# A minibinder against a fumarase C C-terminal domain

The binder covered a largely helical surface of its target, a bacterial fumarase C C-terminal domain-containing protein. Arginine and lysine side chains lined one end of this surface, hydrophobic residues filled the middle, and a tyrosine and an aspartate marked the other end.

Target sequence: MGLEARKDNIKRHLEDSLMTVTALTPKLGYDRAVQVAMTAFEKNISLREAVIILGLLSAEEFDDAVKFERMLGYKR

Starting minibinder, 85 residues: SDERRKAQIELFNELAEIAEDFVKKHHPEAAEKFREEADKIYERRFIKAGDYSDRTMRKIQPEFIKAYGRVMKEADEEEAAKAAQ

Here is the predicted structure of the unmutated complex.
């Protein structure tokens, strides 16, 4: 239970981070999207907070980008 | 212990596969290049450092994201260059 739950959380965090970085690329490109992720890791904050602090997107722009990317993945 | 070491190696491989699958979704031809980058991360963070701690695992995720970005950017640029022909 504990070890398996911890592994699942780590895997889910990477999945969410990669999905988010990919979602940001149409507006920011890969270099800036990776910069957002590296800032988030460096400052121990969310990708959402990092993109806002860097001044690259508004919160609404971020939420819209992530929502759109999730819609593309729902064709399962 | 040896069990912890094996568990961290297993987790590393699972994380690498997750990131490789994201590459495959958009650029299946770039998946092998991503695996090569993952092998370099494994060498650098596990083999050379000799450290299989949770602290090392926290550093693996940003390394995967950096490798993902490089591989995907190169693949997108190659596609864009060909489309502009």
């Amino acid at each position: 239970m504990g070890l398996e739950a911890r592994k699942d959380n780590i895997k889910r965090h990477l999945e969410d981070s990669l999905m988010t970085v990919t979602a940001l690329t149409p507006k920011l490109g890969y270099d800036r999207a990776v910069q957002v992720a590296m800032t988030a890791f460096e400052k121990n904050i969310s990708l959402r907070e990092a993109v806002i602090i860097l001044g690259l997107l508004s919160a609404e722009e971020f939420d819209d980008a992530v929502k759109f990317e999730r819609m593309l993945g729902y064709k399962r | 212990s040896d069990e912890r070491r094996k568990a961290q190696i297993e987790l590393f491989n699972e994380l690498a596969e997750i990131a490789e699958d994201f590459v495959k979704k958009h650029h299946p031809e770039a998946a092998e290049k991503f695996r090569e980058e993952a092998d370099k991360i494994y060498e650098r963070r596990f083999i050379k450092a000799g450290d299989y701690s949770d602290r090392t695992m926290r550093k693996i995720q940003p390394e995967f994201i950096k490798a993902y970005g490089r591989v995907m950017k190169e693949a997108d640029e190659e596609e864009a260059a060909k489309a502009a022909q």

At the outset, the binder's helix 1 lay along the target from Lys7 to Met19, while its helix 3 reached target residues including Thr22, Tyr30, Met38 and Phe41. Nothing was measured: all structures and outcomes here were computed predictions. A script chose the mutations, and each candidate was built on and compared with the parent sequence, meaning the best design up to that point.

## 1. E10Q/E14D/Y68L/D76F

Swapped into the starting design, E10Q/E14D/Y68L/D76F greatly impaired predicted binding. In helix 1, Gln10 and the shortened Asp14 gave up their salt bridges to target Lys7, although Asp14 still paired with target Lys11. In helix 3, Leu68 stayed against target Leu18 but lacked the hydroxyl to hydrogen-bond with target Thr22, and Phe76 leaned on target Tyr30, which the aspartate had only grazed. The lost polar contacts probably outweighed the added packing, though no single mutation could be blamed.

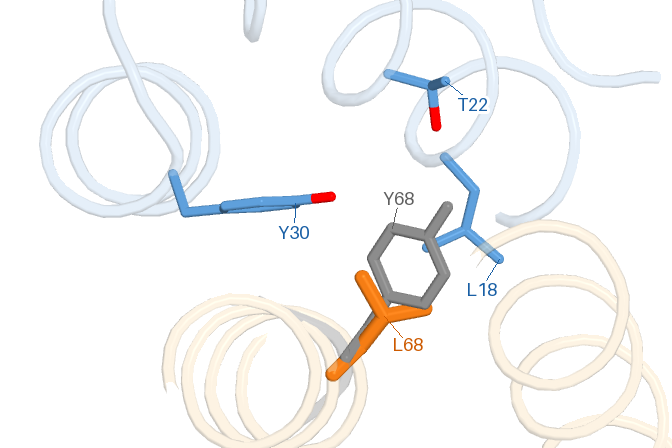
Y68L beside target Leu18, Thr22 and Tyr30, with the old side chain in gray, the new one in orange and target residues in blue. Each close-up shows one of several predicted models, with close polar atoms joined by dashes; a bond that most other predictions lack is treated as absent in the text.

## 2. Y68T

For Y68T, the prediction was a regression from the parent sequence. Threonine kept the contact with target Leu18 but lost the hydrogen bond to target Thr22, and elsewhere binder Gln61 lost its bond to target His13. Threonine also carries a hydroxyl, but presumably holds it too near the backbone to span the gap that tyrosine crossed.

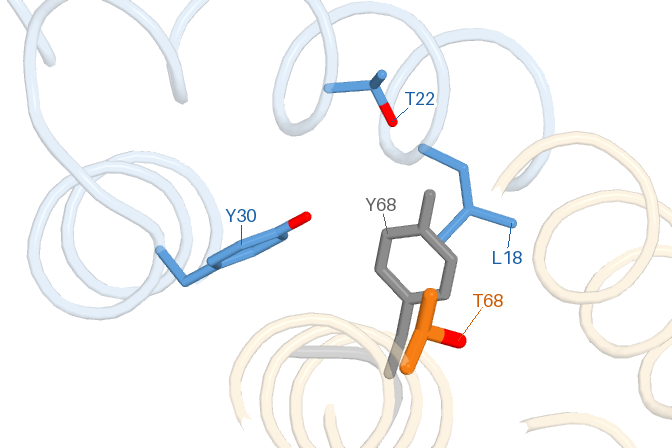
Y68T with target Leu18, Thr22 and Tyr30.

## 3. G69L

Checked in silico, G69L looked like an upgrade, and it became the parent sequence. Glycine at this helix 3 position had only brushed target Tyr30 and Val34, whereas leucine nestled among target Val21, Tyr30, Ala33 and Val34. Binder Ile65 and Tyr68 also picked up target Val21, though Ile65 left target Met38. The likely explanation was that leucine filled a vacant hydrophobic pocket, perhaps helped by its greater preference for a helix.

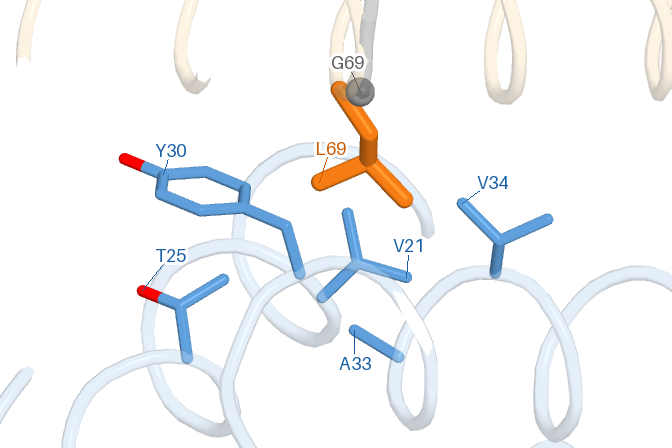
G69L among target Val21, Thr25, Tyr30, Ala33 and Val34.

## 4. E10D/L11F/L15F/L69K

Introduced into the new parent, E10D/L11F/L15F/L69K sharply weakened modelled binding. The binder shifted on the target. Its Phe11 and Phe15 left the leucines' site around target Ile10 and both reached target Phe41, while Asp10 lost the salt bridge to target Lys7. Binder Lys69 abandoned the hydrophobic pocket to pair with target Glu42. Extra bulk in helix 1 and the cost of burying a charge could each have driven the move.

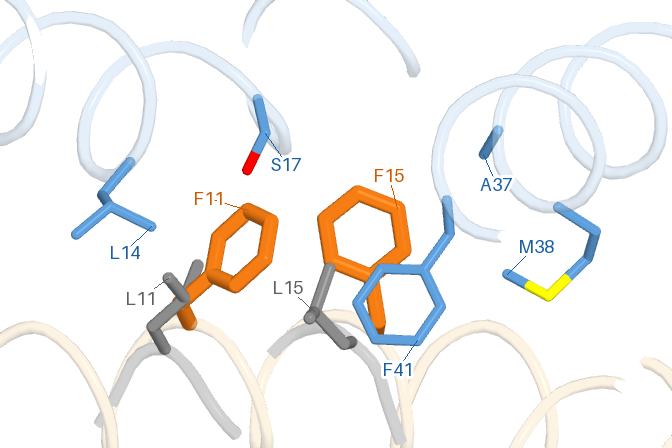
L15F and L11F with target Leu14, Ser17, Ala37, Met38 and Phe41, the old binder superimposed on the new pose.

## 5. E10K/L15A/F22Y/L69K

E10K/L15A/F22Y/L69K came out as a large computed regression. The binder could not be placed reliably, so no new contacts were available to explain the result. On chemical grounds, Lys10 would face a like charge in target Lys7, Ala15 would withdraw bulk from target Ile10 and Leu14, and Lys69 would bring charge to a nonpolar pocket. Binder Tyr22 would add a hydroxyl near target Leu18 and Met19.

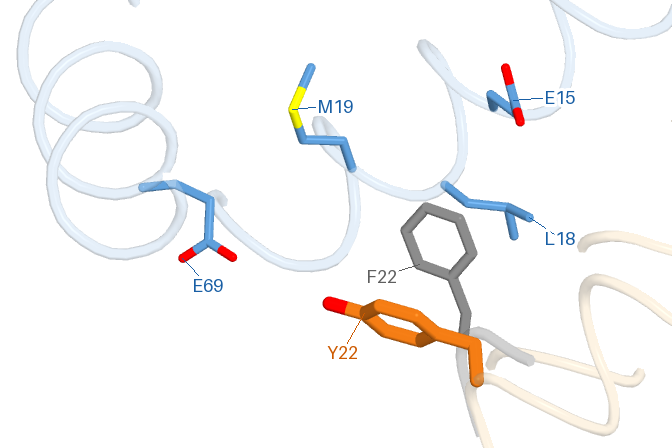
F22Y with target Glu15, Leu18, Met19 and Glu69, the variant superimposed on the earlier design's pose.

## 6. E14D

In silico, E14D looked like a wash, and the parent kept Glu14. Aspartate preserved both the packing and the salt bridge with target Lys11. A flexible lysine could plausibly adjust to an acid shorter by one methylene.

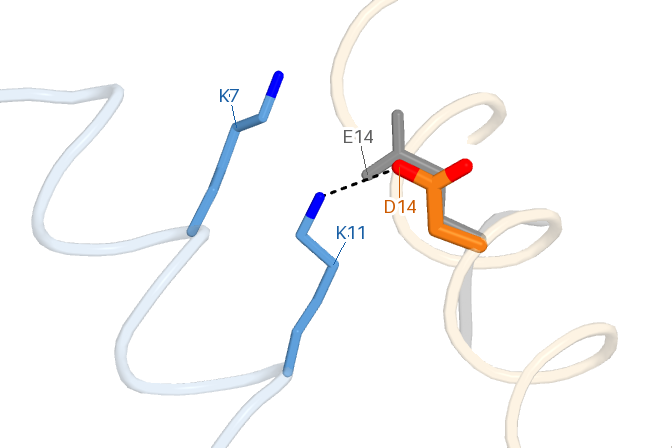
E14D with target Lys7 and Lys11.

## 7. I65Y

Placed in the parent sequence, I65Y impaired predicted binding. Isoleucine in helix 3 had rested against target Leu14, Val21 and Phe41. Tyrosine kept Leu14, traded the others for target Ser17, Leu18, Ala37 and Met38, and hydrogen-bonded to Ser17. These broader contacts did not explain the decline, although a compact branched side chain may simply have fitted this central site better.

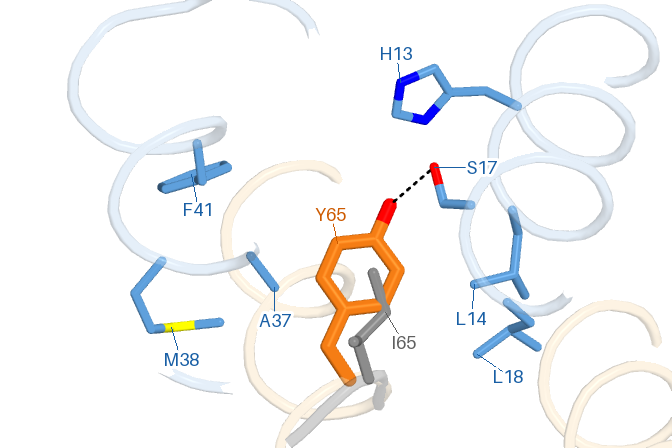
I65Y with target His13, Leu14, Ser17, Leu18, Ala37, Met38 and Phe41.

## 8. P62L

For P62L, the prediction was essentially no change, and the mutation was not kept. Leucine in helix 3 retained proline's contacts with target Met38 and Phe41 and added target Ala37, while binder Arg58 gained hydrogen bonds to the target's Asn44 and Phe41 backbone. Extra hydrophobic surface at position 62 apparently offered little.

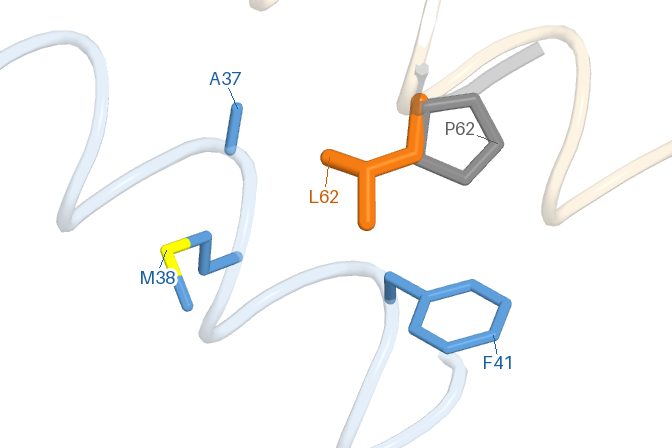
P62L with target Ala37, Met38 and Phe41.

## 9. Q61I/P62W/L69H/K73F

Once modelled, Q61I/P62W/L69H/K73F looked like a severe downgrade. Along helix 3, Ile61 lost the hydrogen bond to target His13, Trp62 kept target Met38 but not Phe41, and Phe73 forfeited the salt bridge to target Asp31. Binder His69 bonded to the backbone of target Tyr30 but no longer reached target Val21 or Ala33. A polar ring probably filled the pocket less well than leucine, but its share of the loss was not isolated.

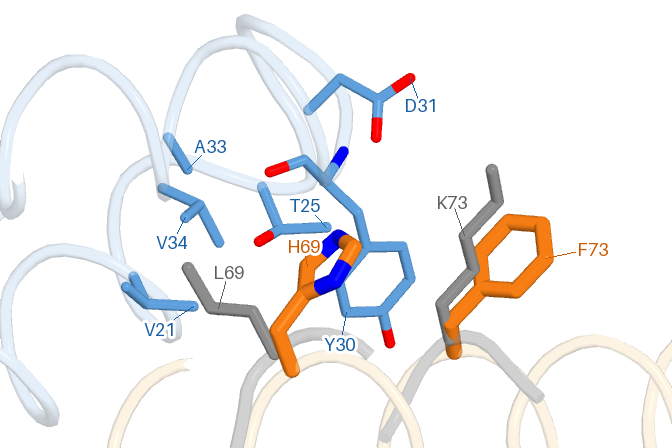
L69H and K73F with target Val21, Thr25, Tyr30, Asp31, Ala33 and Val34.

## 10. D76E

Swapped into the parent sequence, D76E left predicted binding about the same and was not adopted. Both acids, late in helix 3, lay against target Tyr30 and hydrogen-bonded to it, suggesting that either length could present the carboxylate.

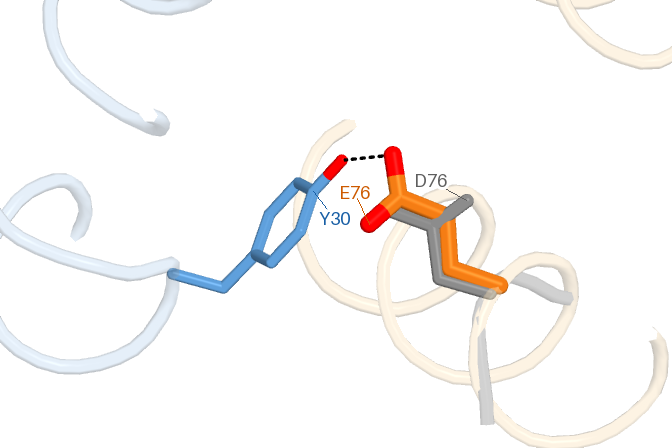
D76E with target Tyr30.

## 11. Q8Y/A19L/Y68W/L69Y

Q8Y/A19L/Y68W/L69Y registered as a steep predicted regression. Binder Trp68 lost target Leu18 and the hydrogen bond to target Thr22. Binder Tyr69 bonded to target Asp31 but gave up target Val21 and Ala33. In helix 1, Tyr8 only skimmed target Arg6 and Leu19 met target Leu18, while Leu15 and Ile18 lost some of their packing. The larger side chains may together have propped the interface apart.

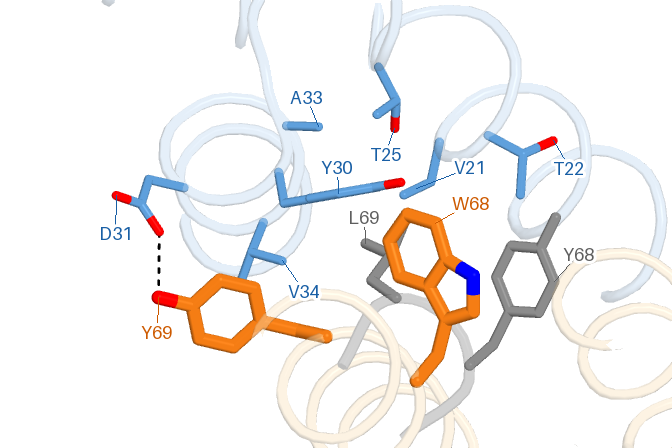
L69Y and Y68W with target Val21, Thr22, Thr25, Tyr30, Asp31, Ala33 and Val34.

## 12. L11Y/D54E/K73A/D76Q

Checked computationally, L11Y/D54E/K73A/D76Q looked like a downgrade. Much was preserved: binder Tyr11 still met target Lys7 and Ile10, Glu54 paired with target Arg6, and Gln76 bonded to target Tyr30. However, Ala73 could not form the salt bridge to target Asp31, and binder Glu10 lost its bridge to target Lys7. Weaker charge pairing at both ends of the site was a plausible cause.

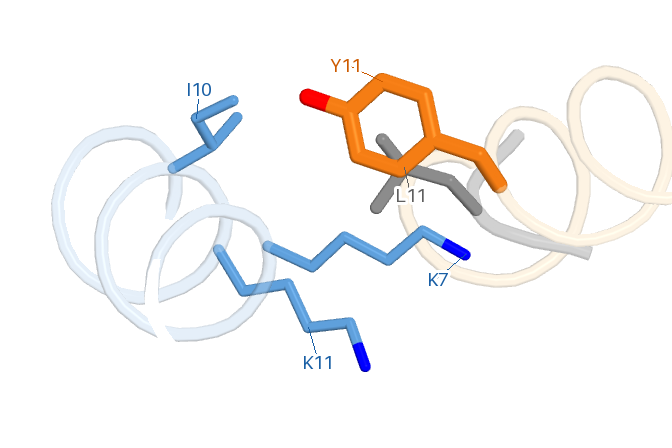
L11Y with target Lys7, Ile10 and Lys11.

## 13. L11K/E14Y/H26T/L69M

Built into the parent sequence, L11K/E14Y/H26T/L69M reduced expected binding. Binder Lys11 disengaged from target Lys7 and Ile10, and Tyr14 lay against target Lys7 and Lys11 without a salt bridge. Both mutations made helix 1 less negative opposite a basic patch, which was probably unfavorable. Binder Thr26 lost only a glancing contact with target Thr22, and Met69 occupied most of leucine's pocket but missed target Ala33.

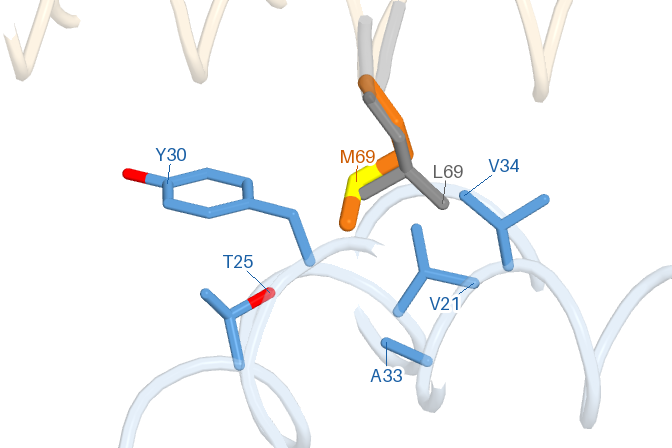
L69M with target Val21, Thr25, Tyr30, Ala33 and Val34.

## 14. A7E/P62N/K66L/A75G

For A7E/P62N/K66L/A75G, the prediction was an improvement, and all four mutations entered the parent sequence. Glu7 extended helix 1's reach to target Leu3. In helix 3, Asn62 kept target Phe41 but not Met38, Leu66 took over lysine's contact with target Met38, and Gly75 stayed clear of the target. Binder Gln61 lost its bond to target His13. Leucine may have suited the methionine better than lysine did, and Glu7 may have complemented the nearby basic patch, but neither effect was tested alone.

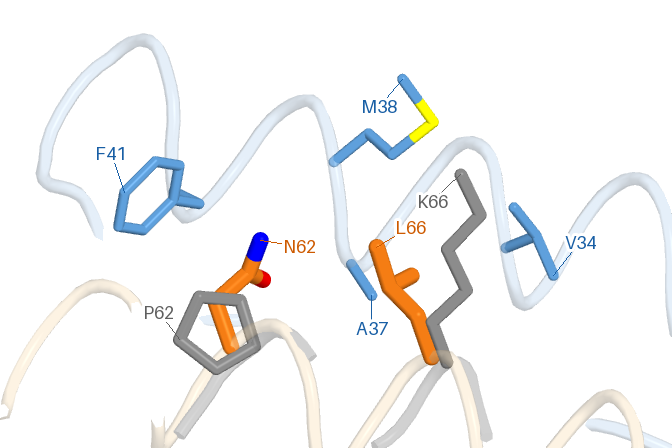
K66L and P62N with target Val34, Ala37, Met38 and Phe41.

## 15. E7W/I18Q/D54E/R58S

In the model, E7W/I18Q/D54E/R58S looked like a step down from the new parent. Binder Trp7 spread over target Leu3, Arg6 and Lys7, and Glu54 kept the bridge to target Arg6. Binder Gln18 bonded to the backbone of target Lys11 but released target Leu14 and Glu15, while Ser58 lost arginine's hold on target Phe41 and Asn44. The losses at positions 18 and 58 probably exceeded anything gained at the rim.

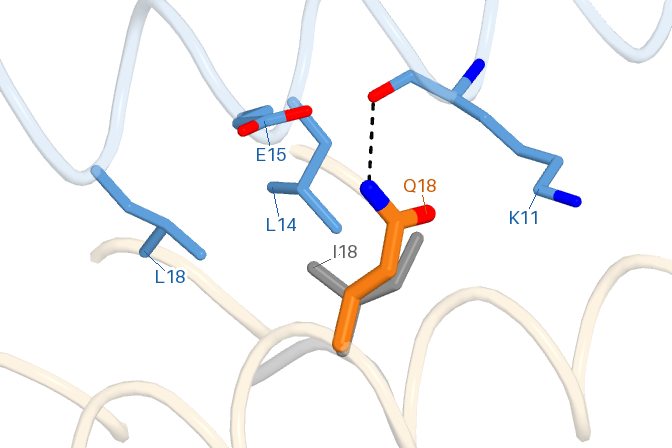
I18Q with target Lys11, Leu14, Glu15 and Leu18.

## 16. K25R

Added to the parent sequence, K25R did not appreciably alter predicted binding and was left out. Neither side chain at this helix 1 position made lasting contact with the target, and the charge was unchanged.

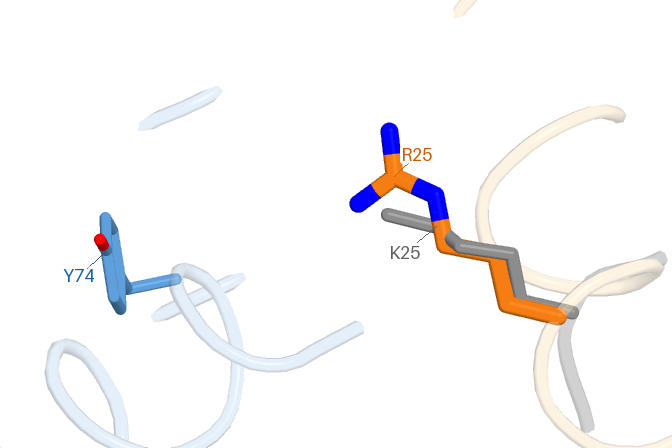
K25R with target Tyr74.

## 17. M72L

M72L came out level with the parent sequence in the prediction, so Met72 stayed. Both side chains sat against target Tyr30 from helix 3, and binder Leu66 gained a contact with target Val34. Either medium-sized hydrophobic residue seemed adequate beside the ring.

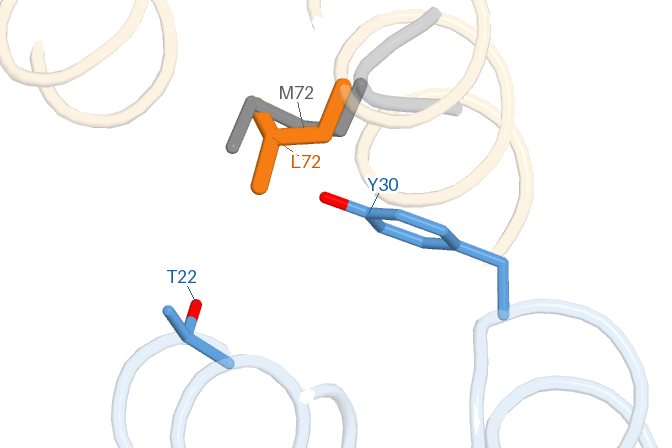
M72L with target Thr22 and Tyr30.

## The resulting design

The best design was candidate 14, which carried A7E/P62N/K66L/G69L/A75G relative to the start. It was predicted to be far better than the starting design, and its interface was modelled with confidence.

Final sequence: SDERRKEQIELFNELAEIAEDFVKKHHPEAAEKFREEADKIYERRFIKAGDYSDRTMRKIQNEFILAYLRVMKEGDEEEAAKAAQ

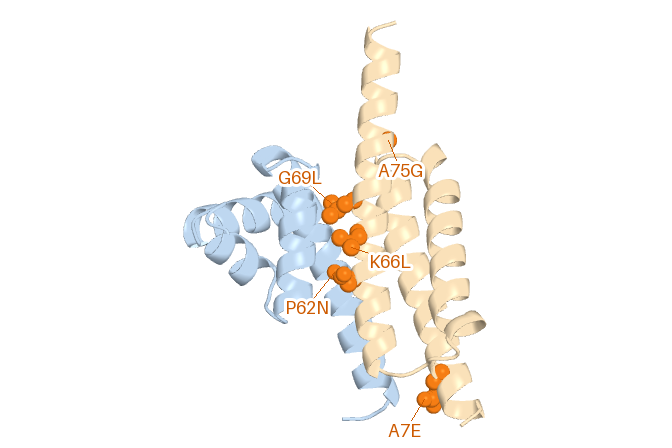
The whole final complex, with the target in pale blue, the binder in pale orange and side chains that differ from the start as orange spheres.

## What the target wants from a binder

The predictions favored a closely fitted hydrophobic center. The clearest gain came from binder Leu69, in the pocket formed by target Val21, Tyr30, Ala33 and Val34. Single mutations also supported the compact Ile65 over tyrosine, and the long, hydrogen-bonding Tyr68 over threonine opposite target Thr22. On helix 1, Leu11, Leu15, Ile18 and Phe22 covered target Ile10, Leu14, Leu18 and Met19, although they were only ever changed in groups. Binder Leu66, against target Met38, likewise arrived in a group.

Around that center, the favored designs kept complementary polar residues: acids at binder positions 10, 14 and 54 facing target Lys7, Lys11 and Arg6, Lys73 facing target Asp31, and Arg58 reaching target Phe41 and Asn44. Conservative swaps at binder positions 14, 25, 72 and 76 made little predicted difference, as did leucine at 62.

The predictions argued against leaving position 69 as glycine and, on the weaker evidence of combined mutations, against charged or aromatic residues there, polar replacements in helix 1's hydrophobic face, and broken salt bridges at the edges. They favored side chains that fitted their site over larger ones that merely touched more of the target.